The target was alkyl hydroperoxide reductase AhpD from Bacteroidota, a member of a family of bacterial antioxidant proteins. The binding site spanned several of its helices and a loop, with a methionine-rich patch among polar and charged side chains. The binder was a 65-residue helical miniprotein.

Target sequence: MTTLSAPNQLLEDASSRYLRDMRVNLNSIFELENINKKEAALLGVAIAANGRNERTLSYFTEAAREHGATTEEIGDAVACASLLSANNVLYRFRHFTEKDTYEQLPARIKMNIMMNPVLGKEFFELVSLAVSAVNGCERCVKAHEASLLQLGTREERIFESIRVAAIVESVNKVF

Starting binder: MDEKLKKKLKKFLEESRKSGDPETVYYIDIVLAALDDDDGDLTVEQIISYLKSLRFPAIEKFLEQ

This is the structural model for those sequences.
Amino acid sequence: MTTLSAPNQLLEDASSRYLRDMRVNLNSIFELENINKKEAALLGVAIAANGRNERTLSYFTEAAREHGATTEEIGDAVACASLLSANNVLYRFRHFTEKDTYEQLPARIKMNIMMNPVLGKEFFELVSLAVSAVNGCERCVKAHEASLLQLGTREERIFESIRVAAIVESVNKVF
Amino acid sequence: MDEKLKKKLKKFLEESRKSGDPETVYYIDIVLAALDDDDGDLTVEQIISYLKSLRFPAIEKFLEQ
Repeated sequence: MTTLSAPNQLLEDASSRYLRDMRVNLNSIFELENINKKEAALLGVAIAANGRNERTLSYFTEAAREHGATTEEIGDAVACASLLSANNVLYRFRHFTEKDTYEQLPARIKMNIMMNPVLGKEFFELVSLAVSAVNGCERCVKAHEASLLQLGTREERIFESIRVAAIVESVNKVF
Repeated sequence: MDEKLKKKLKKFLEESRKSGDPETVYYIDIVLAALDDDDGDLTVEQIISYLKSLRFPAIEKFLEQ
């Protein structure tokens, strides 16, 4: 490890055994079989933005640029987190209340970026799924997983994106 | 956007929404919001391309008309 970002420096400064697992996990998301390094970093951007964690966001933004992400691609990941967070609130509310009145009222939340994202349709759906999983929206997760399977996305790739989201969320909780 | 096609598509989606499963309704809501966006820059072709990518059977039948 020749260069440390803020999250890695914090974990390195803490000599506790329990932080070793978190550091190992943080590094492991860049060695996945079905998610490349740029994609792992962009997933990290989205989950860090969703958690409103500036230090984690800065780390994953730098990692994304290091692996070739454009400013537009990073912006798309942040926008995805923002827009899916809105859907996550709405569809959890509909799910929790189970009232026809709320099901019939139009959502009226603009998601136009989803129709032609800079990140590409498949990866934008994957990020949408990951954000929705972190925010606990069952209906959103089911919808995005179904869309991904229709696109031909392998289940191993879906699961690895969720592993990235889980690990980044755990880092969000510490820094 | 072609206003006749836009209105026909909107009516079709509103009817499909009434009997759709939750995953289908989720995406119908996204498309309806785009169709109601008078200031948006999405063309009807872009919206139809997106709908095709979702591969819902009722959408495919509508598009064959």

All structures and binding effects described here were predicted by computer, and none was measured in the laboratory.

Residues numbered up to 65 belong to the binder, and all higher numbers to the target. At the start, the binder's second helix made most of the contacts, with further ones from helices 1 and 3 and a loop. Each variant was built on, and compared with, the best design so far, called the incumbent.

## Arg17Trp, Glu23His and Tyr27His

Arg17 hydrogen-bonded to the backbone of target Glu103, and Glu23 lay against Lys142 and Ala143. Tyr27 rested on Ala143 and Ser147 and hydrogen-bonded to Glu125 and His144. Predicted affinity fell sharply. Trp17 touched Gln104 and His23 shifted toward Ala146, while His27 made only a hydrogen bond to Ser147. Lost ring packing at position 27 may have contributed, though the substitutions cannot be separated.

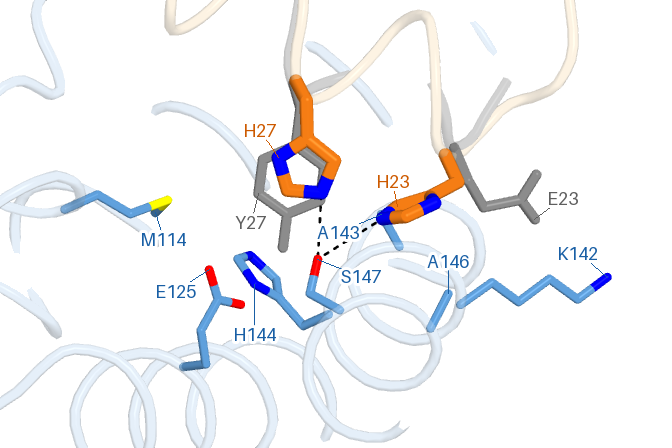
Tyr27His and Glu23His near target Glu125, Lys142, Ala143 and His144, with old side chains gray, new ones orange and target residues blue. Here and below, any dashes link polar atoms that lie close in one sampled model; only those that persist from model to model count as bonds in the text.

## Asp29Asn

Asp29, in helix 2, formed a salt bridge with target Arg94 and a hydrogen bond with Tyr91. The substitution was predicted to be deleterious. Asn29 only grazed both partners. Asparagine is similar in size but uncharged, which suggests that the negative charge mattered.

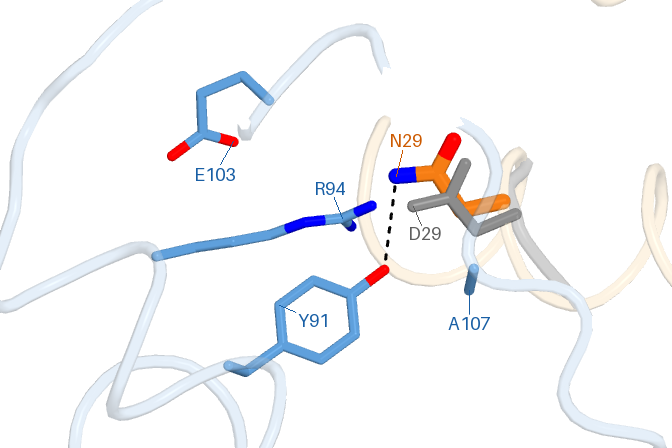
Asp29Asn beside target Tyr91 and Arg94.

## Asp29Leu and Tyr50Ile

This variant replaced the same aspartate along with Tyr50, which lay in helix 3 against target Met114 and Met115. Predicted affinity dropped steeply, and the binder could not be placed reliably. Leucine can supply neither of the aspartate's polar bonds, but Tyr50Ile may share the blame.

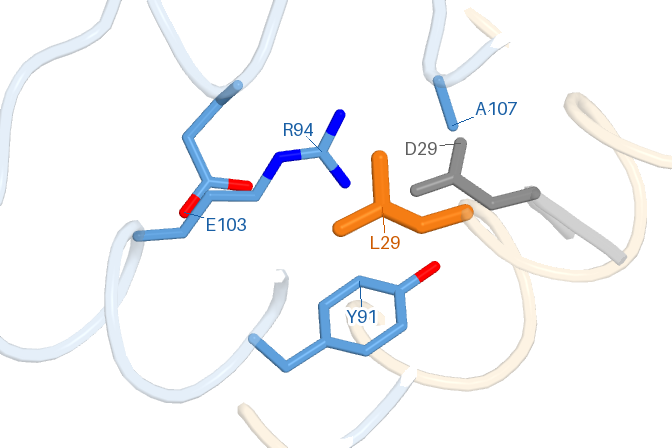
Asp29Leu beside target Tyr91 and Arg94.

## Tyr50Phe

Here Tyr50 kept its ring, which touched the two methionines, and lost its hydroxyl. This was predicted to be beneficial, and the variant became the incumbent. Phe50 held both contacts, and binder Tyr27 now reached Met114 too. The hydroxyl had made no hydrogen bond to the target, so a fully nonpolar ring probably suited this greasy patch better.

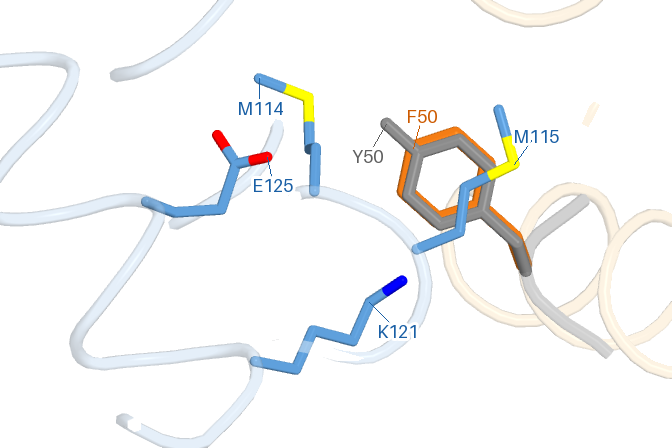
Tyr50Phe beside target Met114 and Met115.

## Lys18Leu, Tyr27Phe and Arg55Lys

Lys18, in helix 1, had no lasting target contact, Tyr27 bonded to Glu125 and His144, and the loop residue Arg55 touched Gln150. The combination was predicted to be neutral and was not kept. Leu18 stayed clear of the target, and Lys55 still met Gln150. Phe27 lost the hydrogen bonds but retained most of the ring's packing, hinting that the hydroxyl was dispensable.

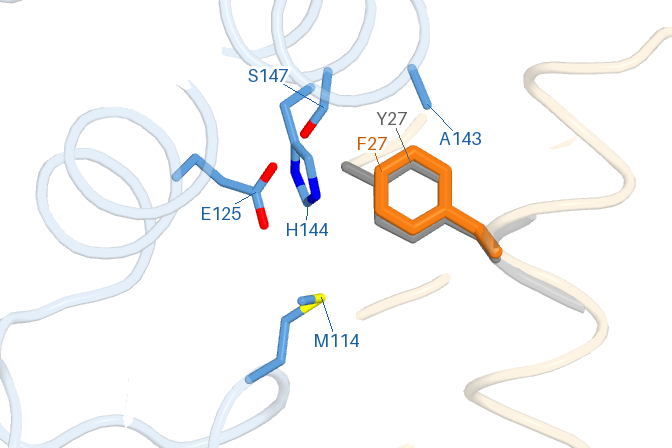
Tyr27Phe among target Met114, Glu125, Ala143, His144 and Ser147.

## Pro22Lys and Asp36Glu

Neither Pro22 nor Asp36, toward opposite ends of helix 2, touched the target consistently. Predicted affinity rose, and both substitutions were carried forward. Glu36 formed a salt bridge with target Arg108, plausibly thanks to its extra methylene, and binder Asp37 and Asp41 gained hydrogen bonds to Lys110 and Asn112. Lys22 sat near the like-charged Arg139, so its contacts offered no obvious advantage. Neither change was tested alone.

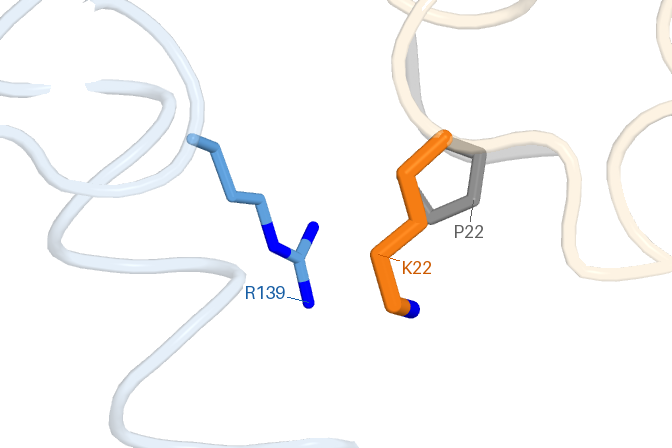
Pro22Lys beside target Arg139.

## Ile30Met and Leu54Tyr

Ile30, midway along helix 2, leaned on target Met114, while Leu54 in helix 3 merely brushed Lys121, Ser147 and Gln150. The pair was predicted to be deleterious. Yet Met30 added contact with Met111, and Tyr54 hydrogen-bonded to Lys121 and Glu125. These contacts do not explain the loss, a reminder that a busier interface need not be a better one.

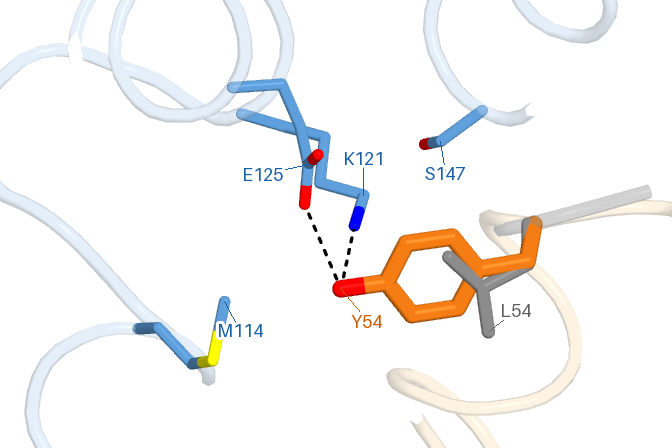
Leu54Tyr near target Lys121, Glu125 and Ser147.

## Arg55Lys

In the incumbent, Arg55 only skimmed target Gln150. Exchanging it alone left predicted affinity essentially unchanged, and the arginine stayed. Lys55 made the same faint contact, so this peripheral position seemed to accept either positive side chain.

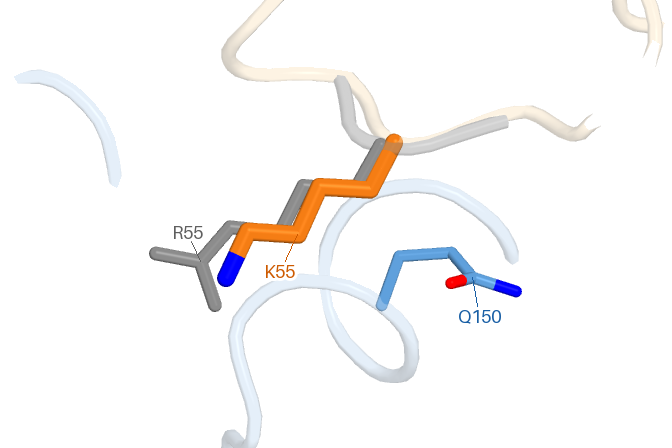
Arg55Lys beside target Gln150.

## Tyr26Met and Ala33Glu

Tyr26 nestled among target Tyr91, Cys140, Ala143 and His144, hydrogen-bonding to the histidine. Farther along helix 2, Ala33 touched Arg108 and Ile109. Predicted affinity fell. Glu33 gained a salt bridge with Lys110 and a hydrogen bond to the Arg108 backbone, but Met26 lost Cys140 and His144. Removing the tyrosine may have outweighed those gains, although the glutamate could also have been costly.

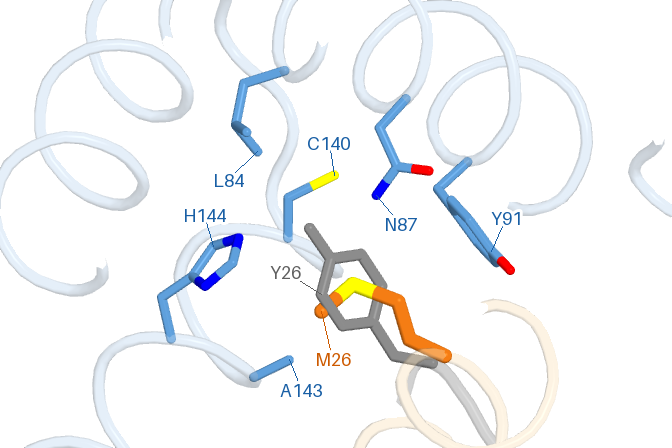
Tyr26Met among target Tyr91, Cys140, Ala143 and His144.

## Tyr27Phe

This substitution, now on its own, removed the hydroxyl that bonded to target Glu125 and His144. It was predicted to be neutral, and the incumbent stood. Phe27 still fitted against Met114, Ala143, His144 and Ser147. Hydrogen bonds at an interface replace bonds to water, which may be why these brought little net benefit.

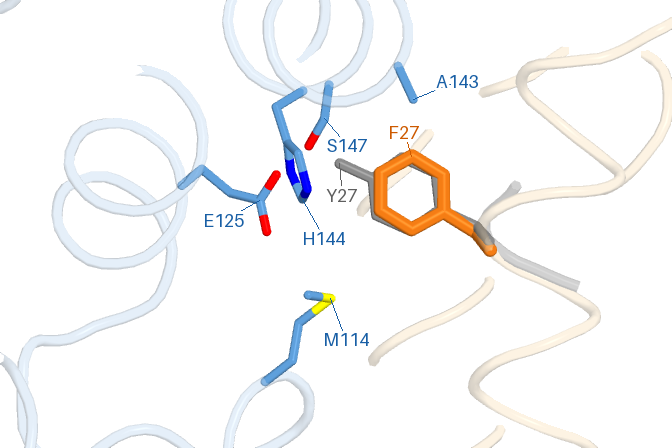
Tyr27Phe among target Met114, Glu125, Ala143, His144 and Ser147.

## Leu13Arg, Tyr27Phe and Ile30Gln

Leu13, in helix 1, had no stable target contact, Tyr27 retained its packing and hydrogen bonds, and Ile30 touched Met114. Together the substitutions were predicted to be beneficial, and all three entered the incumbent. Gln30 lay along Met111 and Met114 while hydrogen-bonding to Asn87 and Tyr91, apparently suiting a spot where nonpolar and polar surfaces meet. Arg13 bonded to the Glu103 backbone, despite approaching the like-charged Arg94. Since Tyr27Phe alone had been neutral, the gain probably involved one or both of the others.

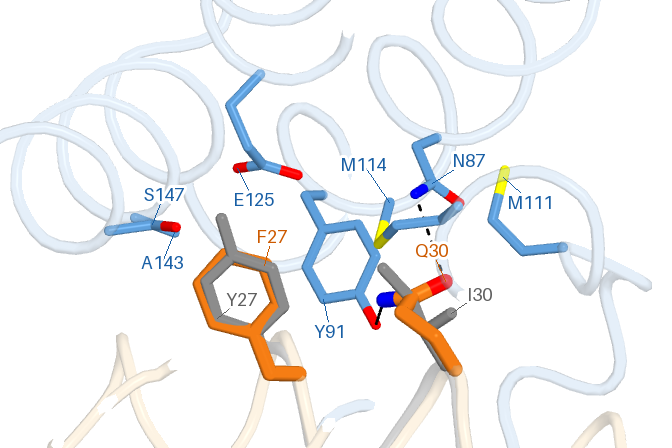
Tyr27Phe and Ile30Gln near target Asn87, Tyr91, Met111, Met114 and Ala143.

## Leu42Ala

Leu42, in the loop after helix 2, sat against target Asn112 and Met115. Shortening it lowered predicted affinity. Ala42 scarcely reached either residue, and binder Asp37 and Asp41 lost their hydrogen bonds to the target. The leucine's bulk probably both covered Met115 and steadied the loop.

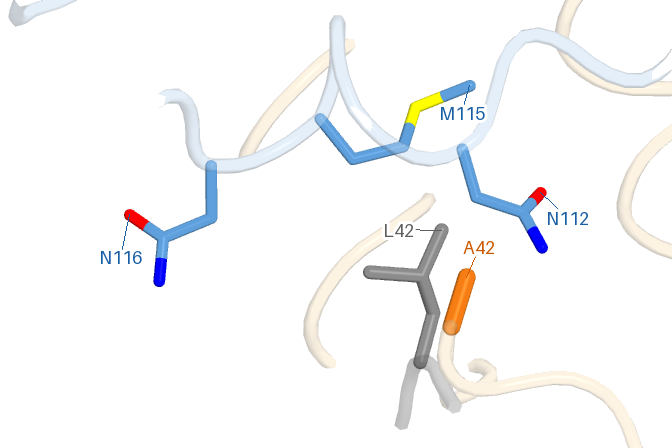
Leu42Ala beside target Asn112 and Met115.

## Tyr26Asp, Val31Trp and Asp41Ile

Tyr26 hydrogen-bonded to target Asn87 and His144, Val31 touched Met115, and Asp41 bonded to Asn112. The variant was predicted to be strongly deleterious, and no trustworthy binding arrangement emerged. A charge in place of a well-packed ring, crowding by tryptophan and a lost loop hydrogen bond were all possible causes.

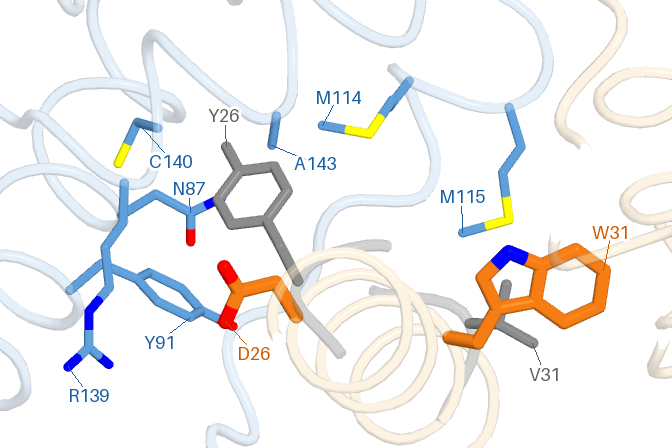
Tyr26Asp and Val31Trp, laid onto the earlier design's pose, near target Asn87, Tyr91, Met115 and Cys140.

## Glu23Asn and Lys61Ala

Glu23 rested on target Ala143, whereas Lys61 in helix 4 had no regular target contact. Predicted affinity held about level, so neither substitution was adopted. Asn23 added a hydrogen bond to the Ala143 backbone, and Ala61 remained out of contact. The charge at position 23 seemed to matter little.

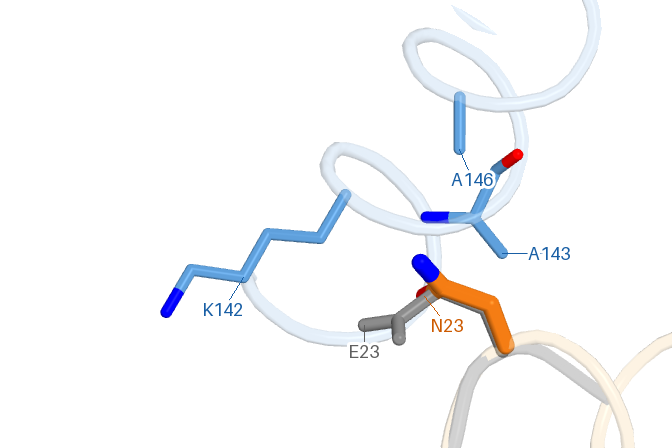
Glu23Asn near target Lys142, Ala143 and Ala146.

## Phe27Leu

Phe27 spanned target Met114, Ala143, His144 and Ser147. Replacing it caused a large fall in predicted affinity. Leu27 kept only a glancing contact with Met114. With tyrosine and phenylalanine interchangeable here, the position appeared to need a broad, flat ring, and hydrophobicity alone was not enough.

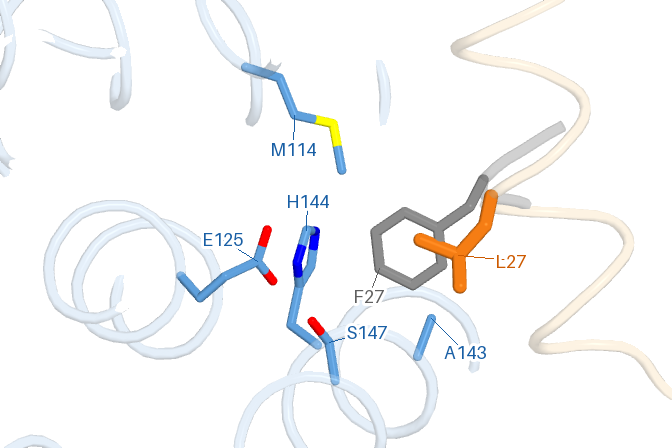
Phe27Leu among target Met114, Ala143, His144 and Ser147.

## Tyr26Glu, Ala33Pro and Arg55Leu

Tyr26 occupied its niche between target Tyr91 and His144, Ala33 touched Arg108, and Arg55 met Gln150. The set was predicted to be highly deleterious, leaving the binder's placement uncertain. Glutamate could not reproduce the ring's packing, and proline may have disrupted helix 2, but their separate effects are unknown.

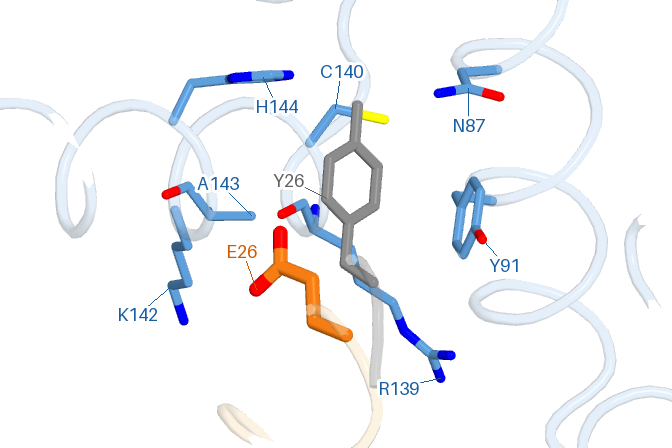
Tyr26Glu, laid onto the earlier design's pose, near target Asn87, Tyr91, Cys140 and His144.

## What the target favors

The best design combined Leu13Arg, Pro22Lys, Tyr27Phe, Ile30Gln, Asp36Glu and Tyr50Phe. It was predicted to bind far better than the starting binder, with a confidently modelled interface.

Final binder: MDEKLKKKLKKFREESRKSGDKETVYFIDQVLAALEDDDGDLTVEQIISFLKSLRFPAIEKFLEQ

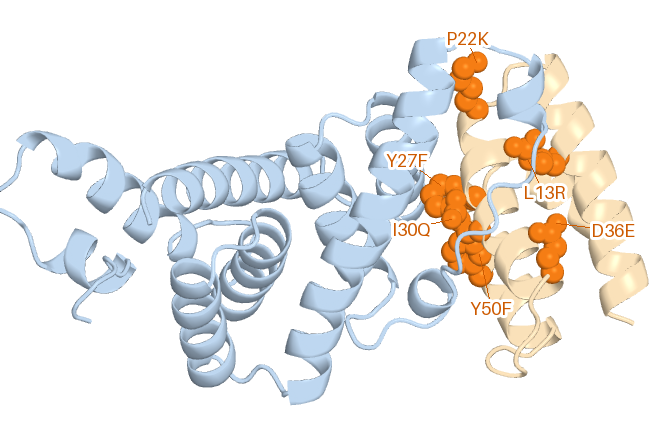
The final complex, with the target pale blue, the binder pale orange and side chains that differ from the start as orange spheres.

The predictions favor an interface carried by binder helix 2, with phenylalanine or tyrosine at 27 against target Ala143 and His144, and aspartate at 29 facing Arg94 and Tyr91. Tyrosine at 26 also looks worth keeping, since every variant replacing it fared worse, though always alongside other changes. Around target Met114 and Met115, they favor nonpolar bulk from phenylalanine at 50 and leucine at 42. Glutamine at 30, glutamate at 36, arginine at 13 and lysine at 22 are supported only as parts of combinations.

The predictions argue against shrinking the side chain at 27 or 42, removing the charge at 29, and assuming that extra hydrogen bonds will make up for lost packing.